Client: A methionine followed by two glycines lies along a strand of my target, an ABM domain-containing protein. How does my antibody Fv meet it?

Target: MTFANVGTLGVKPGHRDEVVAILTRRSTDLDGAGCLSYEVGVSDEHPDTVFVSELWVSAEAHQSSLQLASVQSAIKEAMPLLSGEMGGNRFEVVGSPLRN

Starting design: VH: QVQLVQSGAEVKKPGASVKVSCKASGYTFLSHYINWVRQAPGQGLEWMGWIDPQDGEPDYAQKVQGRVTMTADTSTSTAYMDLRSLRSDDTAVYYCARSSKWNFRIFINVWGQGTTVTVSS VL: DIVMTQTPLSLSVTPGQPASISCKSSQSLLYEEGFTFLYWYLQKPGQPPQLLIYEPSNQYSGVPDRFSGSGSGTDFTLKISRVEAEDVGIYYCMQSLNGRLTFGQGTKVEIK

Predicted complex (target, then binder):
């Protein structure tokens, strides 16, 4: 069942662009790990927040991706720049108005 | 501004129940857990459990299992902790506390002001 | 339950001097190979606790640089490089491995 992981990451003031750069780094590991989409967003109304929207072939694929060297490297590099505000929702995808 | 505002102090007799409310504002209520943590006078912090407002599912600490019910009302962004069969050693300050749930990381980053519950005969 | 043991339980520190608090867990807090679920909190007199350090060395937003966390596996340390009067209170380590939270006993830090 397609799995969604949607959330927000708080960044320390002035570090949003750095965190975005880390999270948008091209990764060949995700292509093969069952990641269907990985979107990183920003909003002027939330200058210290990075938005993340992910789709995966399964919850297991998402969980396993946390062991990938590229993912762990990105996390290690980003962590000192984060504020510690982290929230989100995980859910199974039950349909789409854009596909049958 | 993220805030958790709790209901006022309660004085109860042994055997009674208490229900403490926790109104959340300044963030998306469904995106985080709400924990309950208590602190008896002169004592350390004791985690009582958490609730996921997304599905209404709680997880309770073993010590209070069977005596506690945690709920969330998503229409009012309010969490509740109902503790039954009160004993004198339930006298404590009760905190609600928001924790992250992103990628299996659960840590408290915002606390309510606390609600003093006194259980005495 | 994972038991968190803090030492010392009390510290009396001259202002401007360093302080160090140890926390040991009854089992490793390393989740797989990525995350260490160890956190530090300060409860100032008459206030709710506040987060200082998460996972196990990252400063929470607004926390002064004089606070640092270190450690791995089962052994963790909080350091205050120069204790100030506003640092008075009770420090707790906390773990959240397996989604169930436990706190250390607390370390009371006082100015002498």
């Amino acid at each position: 069942m397609t799995f969604a992981n949607v959330g927000t990451l708080g960044v320390k003031p002035g570090h949003r662009d750095e965190v975005v750069a880390i999270l948008t780094r091209r990764s060949t590991d995700l292509d093969g790990a069952g990641c269907l989409s990985y979107e990183v967003g920003v909003s002027d109304e939330h200058p210290d927040t990075v938005f993340v929207s992910e789709l995966w072939v399964s919850a297991e694929a998402h969980q396993s991706s946390l062991q990938l060297a590229s993912v762990q490297s990105a996390i290690k590099e980003a962590m000192p720049l984060l504020s510690g505000e982290m929230g989100g929702n995980r859910f199974e995808v039950v349909g789409s108005p854009l596909r049958n | 501004q993220v805030q958790l505002v709790q209901s006022g102090a309660e004085v109860k007799k042994p055997g009674a129940s208490v229900k403490v409310s926790c109104k959340a504002s300044g963030y998306t209520f469904l995106s985080h857990y709400i924990n309950w943590v208590r602190q008896a006078p002169g004592q350390g912090l004791e985690w009582m459990g958490w609730i996921d407002p997304q599905d209404g599912e709680p997880d309770y600490a073993q010590k209070v299992q069977g005596r506690v019910t945690m709920t969330a009302d998503t229409s009012t962004s309010t969490a509740y902790m109902d503790l039954r069969s009160l004993r004198s050693d339930d006298t404590a300050v009760y905190y609600c506390a928001r924790s992250s749930k992103w990628n299996f990381r659960i840590f408290i980053n915002v606390w309510g002001q606390g609600t003093t519950v006194t259980v005495s005969s | 339950d994972i038991v968190m043991t803090q030492t010392p339980l009390s510290l009396s520190v001259t202002p401007g001097q360093p302080a160090s608090i140890s926390c040991k867990s009854s089992q490793s807090l390393l989740y797989e190979e990525g995350f260490t679920f160890l956190y530090w909190y300060l409860q100032k007199p008459g206030q709710p606790p506040q987060l200082l350090i998460y996972e196990p060395s990252n400063q929470y937003s607004g926390v002064p640089d004089r606070f640092s966390g270190s450690g791995s596996g089962t052994d963790f340390t909080l350091k205050i490089s120069r204790v100030e009067a506003e640092d008075v209170g009770i420090y707790y380590c906390m773990q959240s491995l397996n989604g169930r939270l436990t706190f250390g006993q607390g370390t009371k830090v006082e100015i002498k």

Consultant: That is M86, surrounded by VH H32, S100, W102, R105 and F107. VL reaches the loop before it and the nearby helices. Every structure and effect here is predicted by a model; none is measured. Numbering is sequential along each chain, and residues without VH or VL belong to the target. Each mutant is compared with the parent, the best design so far.

Client: Is VL E32N tolerated without loss of affinity?

Consultant: Yes, predicted affinity even improves, so this becomes the parent. The CDR-L1 glutamate hydrogen-bonds to Q67, while asparagine simply rests against it. A shorter, neutral side chain may suit this helix, though the contacts show no obvious gain.

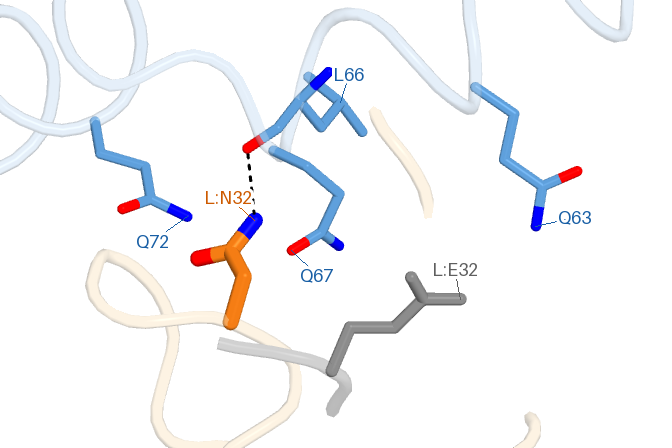
VL E32N near Q63, L66, Q67 and Q72, with the old side chain gray, the new one orange and target residues blue. Throughout, dashed lines are the polar contacts of just the one model drawn; the text follows the consensus of the predictions, so the two can differ.

Client: Would VH S31Y be preferred over the parent?

Consultant: No, the parent is predicted to bind far better. This CDR-H1 serine lies against G87 and G88, pairing backbone to backbone with G88. The mutant has no reliable placement, perhaps because a ring cannot fit so close to the strand.

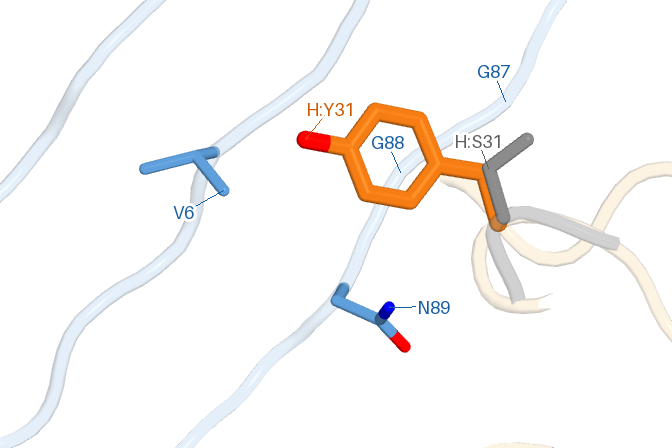
VH S31Y beside V6, G87, G88 and N89.

Client: Does VL N58R hurt or help binding?

Consultant: It hurts badly, by prediction. The CDR-L2 asparagine sits against helical M79. Arginine may be too long or too charged there, but the mutant's pose is too uncertain to tell.

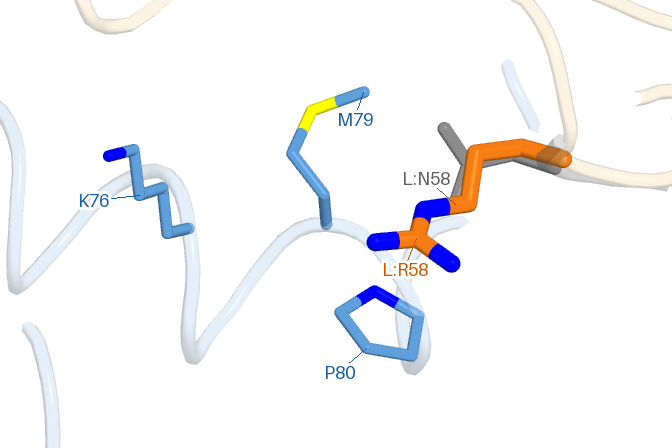
VL N58R with K76, M79 and P80.

Client: If the parent acquires VL Y54M, which way does binding move?

Consultant: Sharply upward in the model, and the edit is carried forward. The framework tyrosine touches M79, S83 and G84 and hydrogen-bonds to the backbone of L82 and G84. Methionine keeps only contact with G84, but VL F35 gains Q72 and the VL Q59 backbone bonds to K12. A slimmer, flexible side chain may let VL settle better, despite the lost hydrogen bonds.

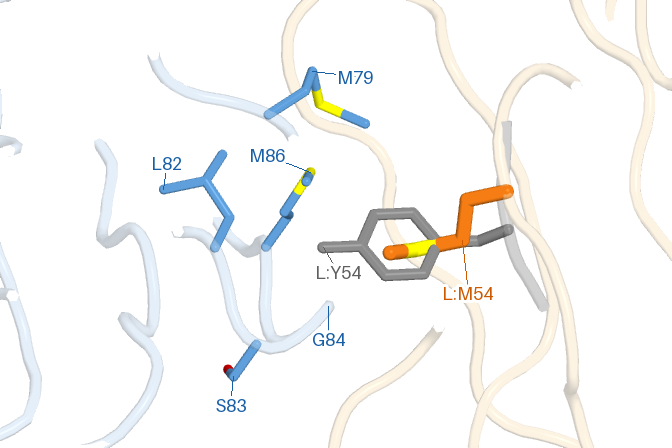
VL Y54M among M79, L82, S83, G84 and M86.

Client: Predict how VL G34L shifts affinity.

Consultant: Downward; affinity is expected to drop. The CDR-L1 glycine bonds to K76 through its backbone. Leucine trades that for packing against Q72, I75 and K76, while VL N32 loses Q67 and VL F35 loses Q72. The added bulk seems to displace its neighbours.

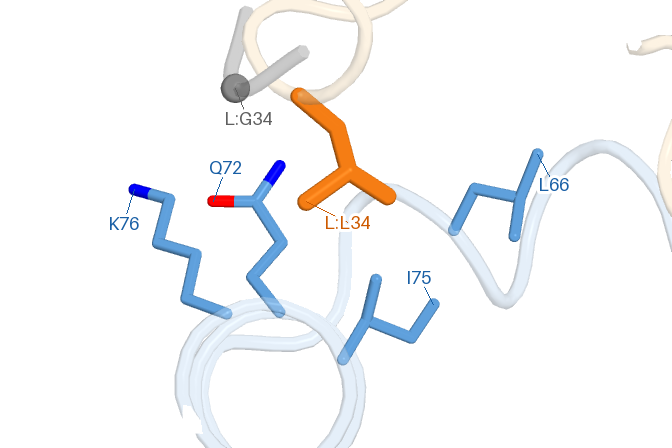
VL G34L near L66, Q72, I75 and K76.

Client: Is binding better after VL Y60L, or not?

Consultant: No, it is predicted to be worse. The CDR-L2 tyrosine lies against S83 and G84, which leucine only grazes. Leucine may offer this loop nothing in return for the lost ring.

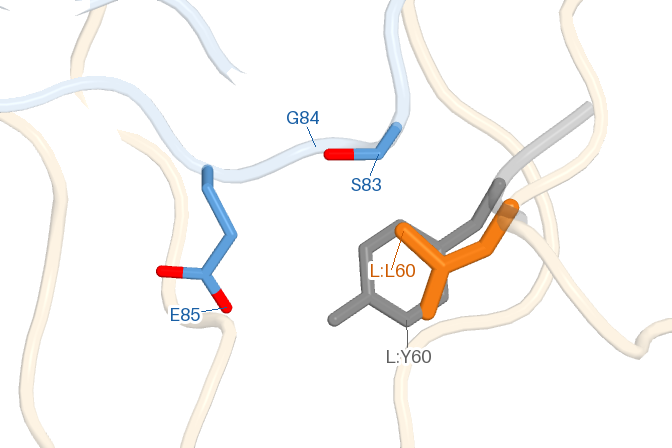
VL Y60L beside S83, G84 and E85.

Client: Is VH F107T tolerated?

Consultant: No, much of the predicted affinity is lost. The CDR-H3 phenylalanine covers G84 and M86, whereas threonine hardly reaches M86. New hydrogen bonds from VH N109 and VL Y60 to E85 apparently cannot replace that cover.

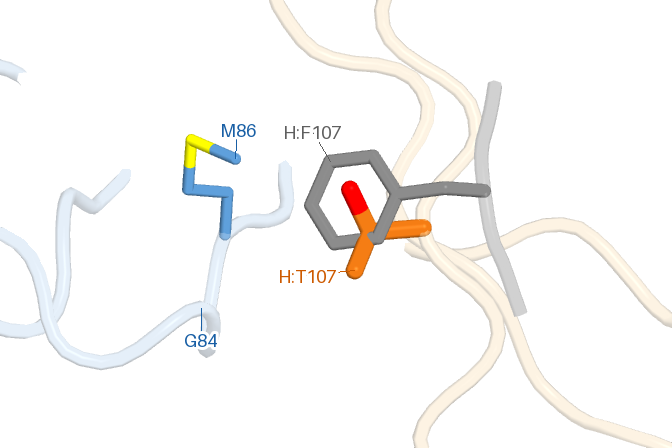
VH F107T with G84 and M86.

Client: Would VH Q54H engage the target better than the parent does?

Consultant: No, the model strongly prefers the parent. The CDR-H2 glutamine hydrogen-bonds to N89 and the R90 backbone. Histidine still touches N89 but makes neither bond, suggesting that the flexible amide reaches partners a ring cannot.

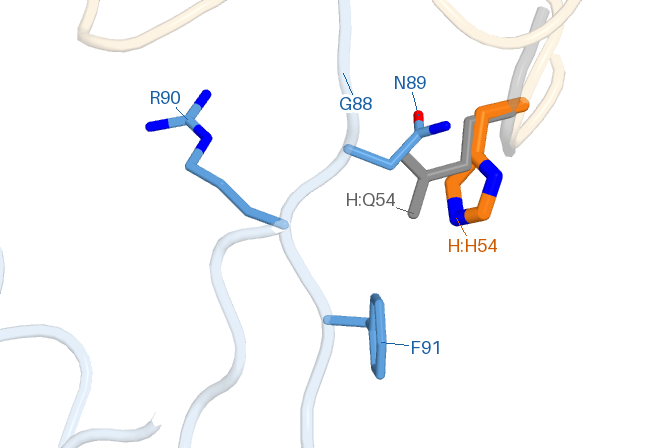
VH Q54H near G88, N89, R90 and F91.

Client: Say whether VH N103L hurts or helps.

Consultant: Neither; predicted binding is about the same, and the parent stays. The CDR-H3 asparagine bonds to N5 and H62 and touches L66. Leucine gives up the bonds, keeps L66 and adds I75, so hydrophobic contact plausibly offsets the polar loss.

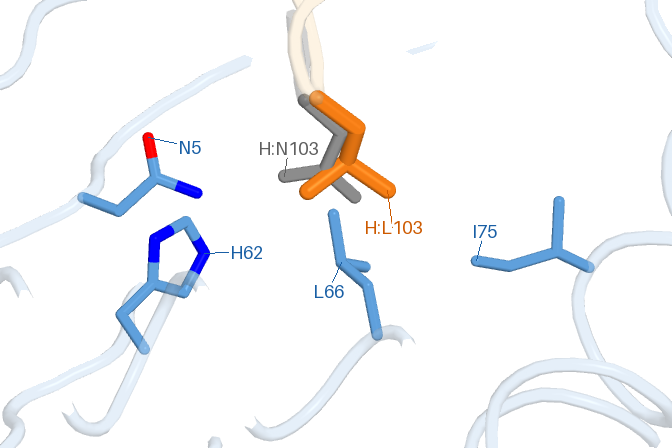
VH N103L among N5, H62, L66 and I75.

Client: Suppose the parent acquires VH R98P. Where does binding go?

Consultant: Far downward, the model predicts. This arginine at the base of CDR-H3 forms a salt bridge with E85. Proline removes the charge and may distort the loop; the mutant finds no dependable pose.

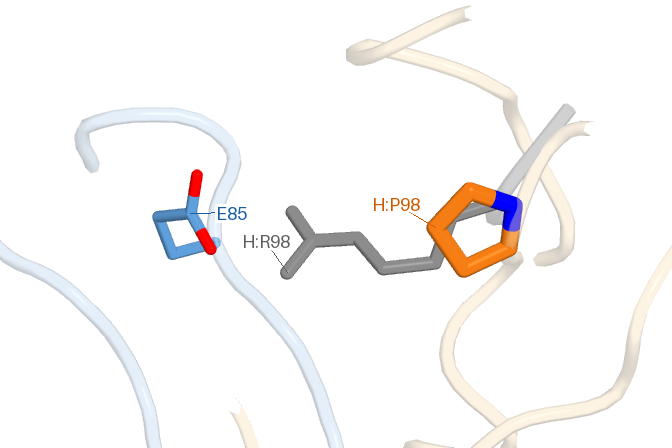
VH R98P near E85, with the mutant laid onto the parent's pose.

Client: In which direction does VL E33D shift affinity?

Consultant: Downward, as computed. The CDR-L1 glutamate only brushes Q72. Aspartate meets L66 and bonds to Q72 through its own backbone, while VL F35 loses Q72. These contacts do not clearly explain the drop.

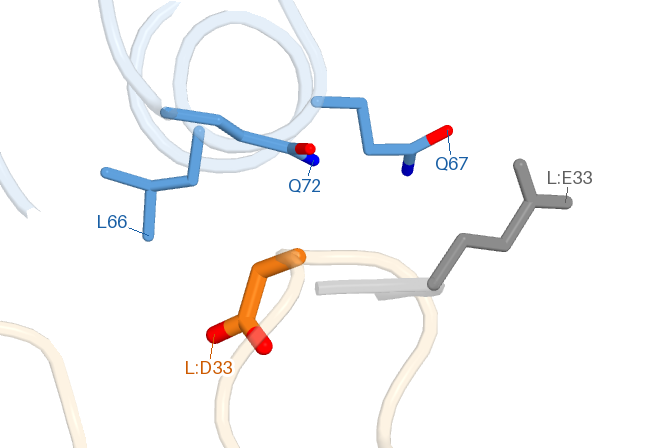
VL E33D near L66, Q67 and Q72, with the parent laid onto the mutant's pose.

Client: Is binding better after VH S100L?

Consultant: No, it is modelled as far worse. The small CDR-H3 serine sits directly against M86. With leucine the complex cannot be placed with confidence, possibly because of crowding.

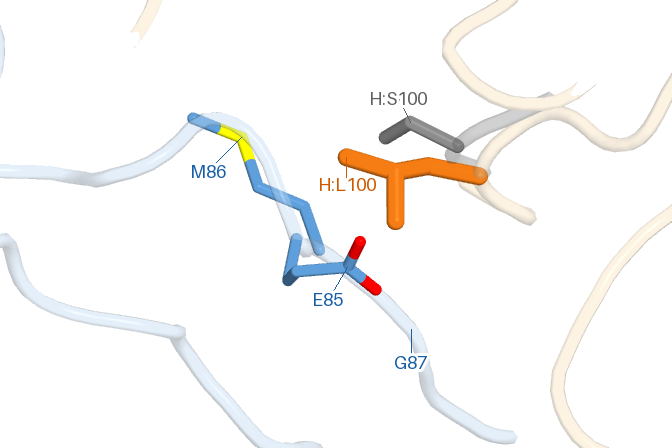
VH S100L near E85, M86 and G87, with the mutant laid onto the parent's pose.

Client: Is VH S100N tolerated without loss of affinity?

Consultant: No, the predicted loss is large. Asparagine touches M86 as serine does, but VH W102 loses M86 and VH N103 loses L66. Since both a polar and a hydrophobic replacement suffer, size is the likely limit.

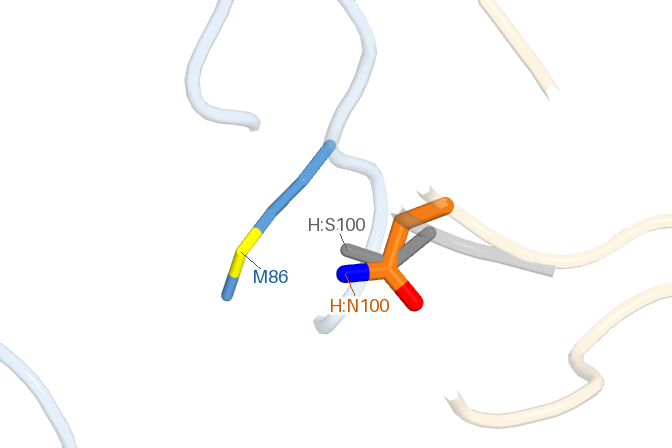
VH S100N beside M86.

Client: Would VH H32S be preferred over the parent?

Consultant: No, the parent is expected to bind far better. The CDR-H1 histidine bonds to the M86 backbone and leans on M86 and G87. Serine is probably too short for both jobs, though the mutant's pose is unresolved.

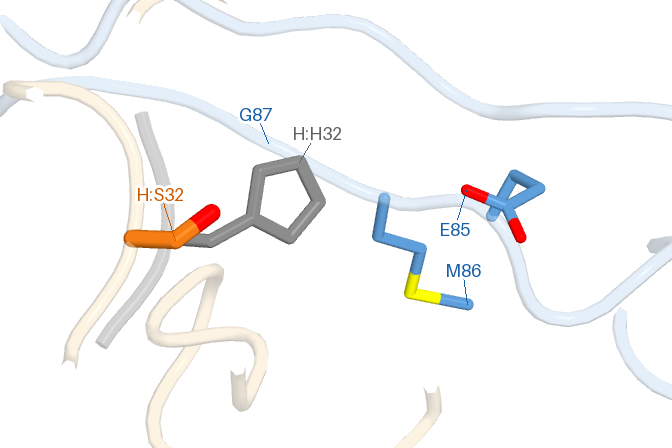
VH H32S with E85, M86 and G87.

Client: Does VL Y60K hurt or help?

Consultant: It helps predicted binding and joins the parent. Tyrosine's packing against S83 and G84 gives way to faint contact with K12 and S83, which does not explain the gain. Leucine also gives up that packing and fares worse, so a flexible, charged side chain may be more comfortable at this edge.

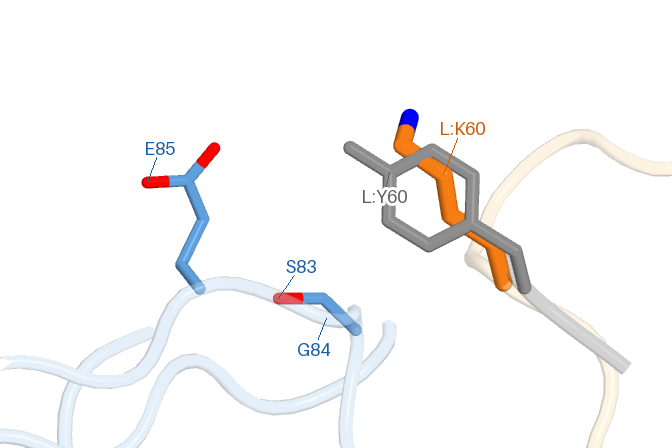
VL Y60K beside S83, G84 and E85.

Client: If the parent acquires VH F107I, which way does binding move?

Consultant: Steeply downward, by prediction. Isoleucine keeps M86 but loses G84, and VL G34 and VL F35 both let go of K76. Together with threonine, this suggests that the broad ring matters beyond hydrophobicity alone.

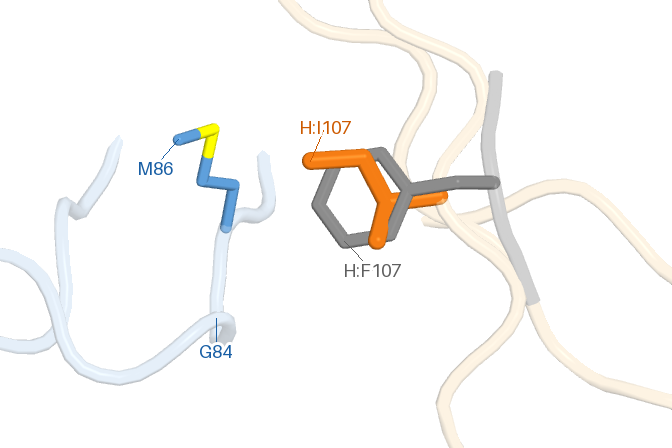
VH F107I with G84 and M86.

Client: Which design ranks best overall?

Consultant: The one with VL E32N, VL Y54M and VL Y60K, and VH unchanged. It is predicted to bind far better than the start, with a confidently modelled interface.

Final design: VH: QVQLVQSGAEVKKPGASVKVSCKASGYTFLSHYINWVRQAPGQGLEWMGWIDPQDGEPDYAQKVQGRVTMTADTSTSTAYMDLRSLRSDDTAVYYCARSSKWNFRIFINVWGQGTTVTVSS VL: DIVMTQTPLSLSVTPGQPASISCKSSQSLLYNEGFTFLYWYLQKPGQPPQLLIMEPSNQKSGVPDRFSGSGSGTDFTLKISRVEAEDVGIYYCMQSLNGRLTFGQGTKVEIK

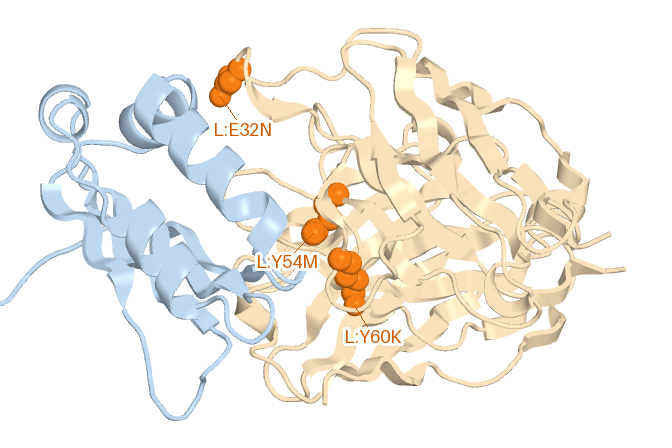
The final complex, with the target pale blue, the binder pale orange and side chains that differ from the start as orange spheres.

Client: What does this target want from a binder?

Consultant: The predictions favor a close VH fit from G84 to R90. Around M86, that means an aromatic ring at VH 107, a small serine at VH 100 and a backbone-bonding histidine at VH 32. On either side, they favor arginine at VH 98 for E85, a small residue at VH 31 against the glycines, and glutamine at VH 54 for N89 and R90. VH W102 and VH F104 add hydrophobic packing, though no mutant tests them, and VH 103 accepts asparagine or leucine.

In VL, they favor asparagine at 32, methionine at 54 and lysine at 60, while keeping glutamate at 33, glycine at 34 and asparagine at 58. They argue against crowding the M86 strand, removing its polar partners, or assuming that an added contact means a better design.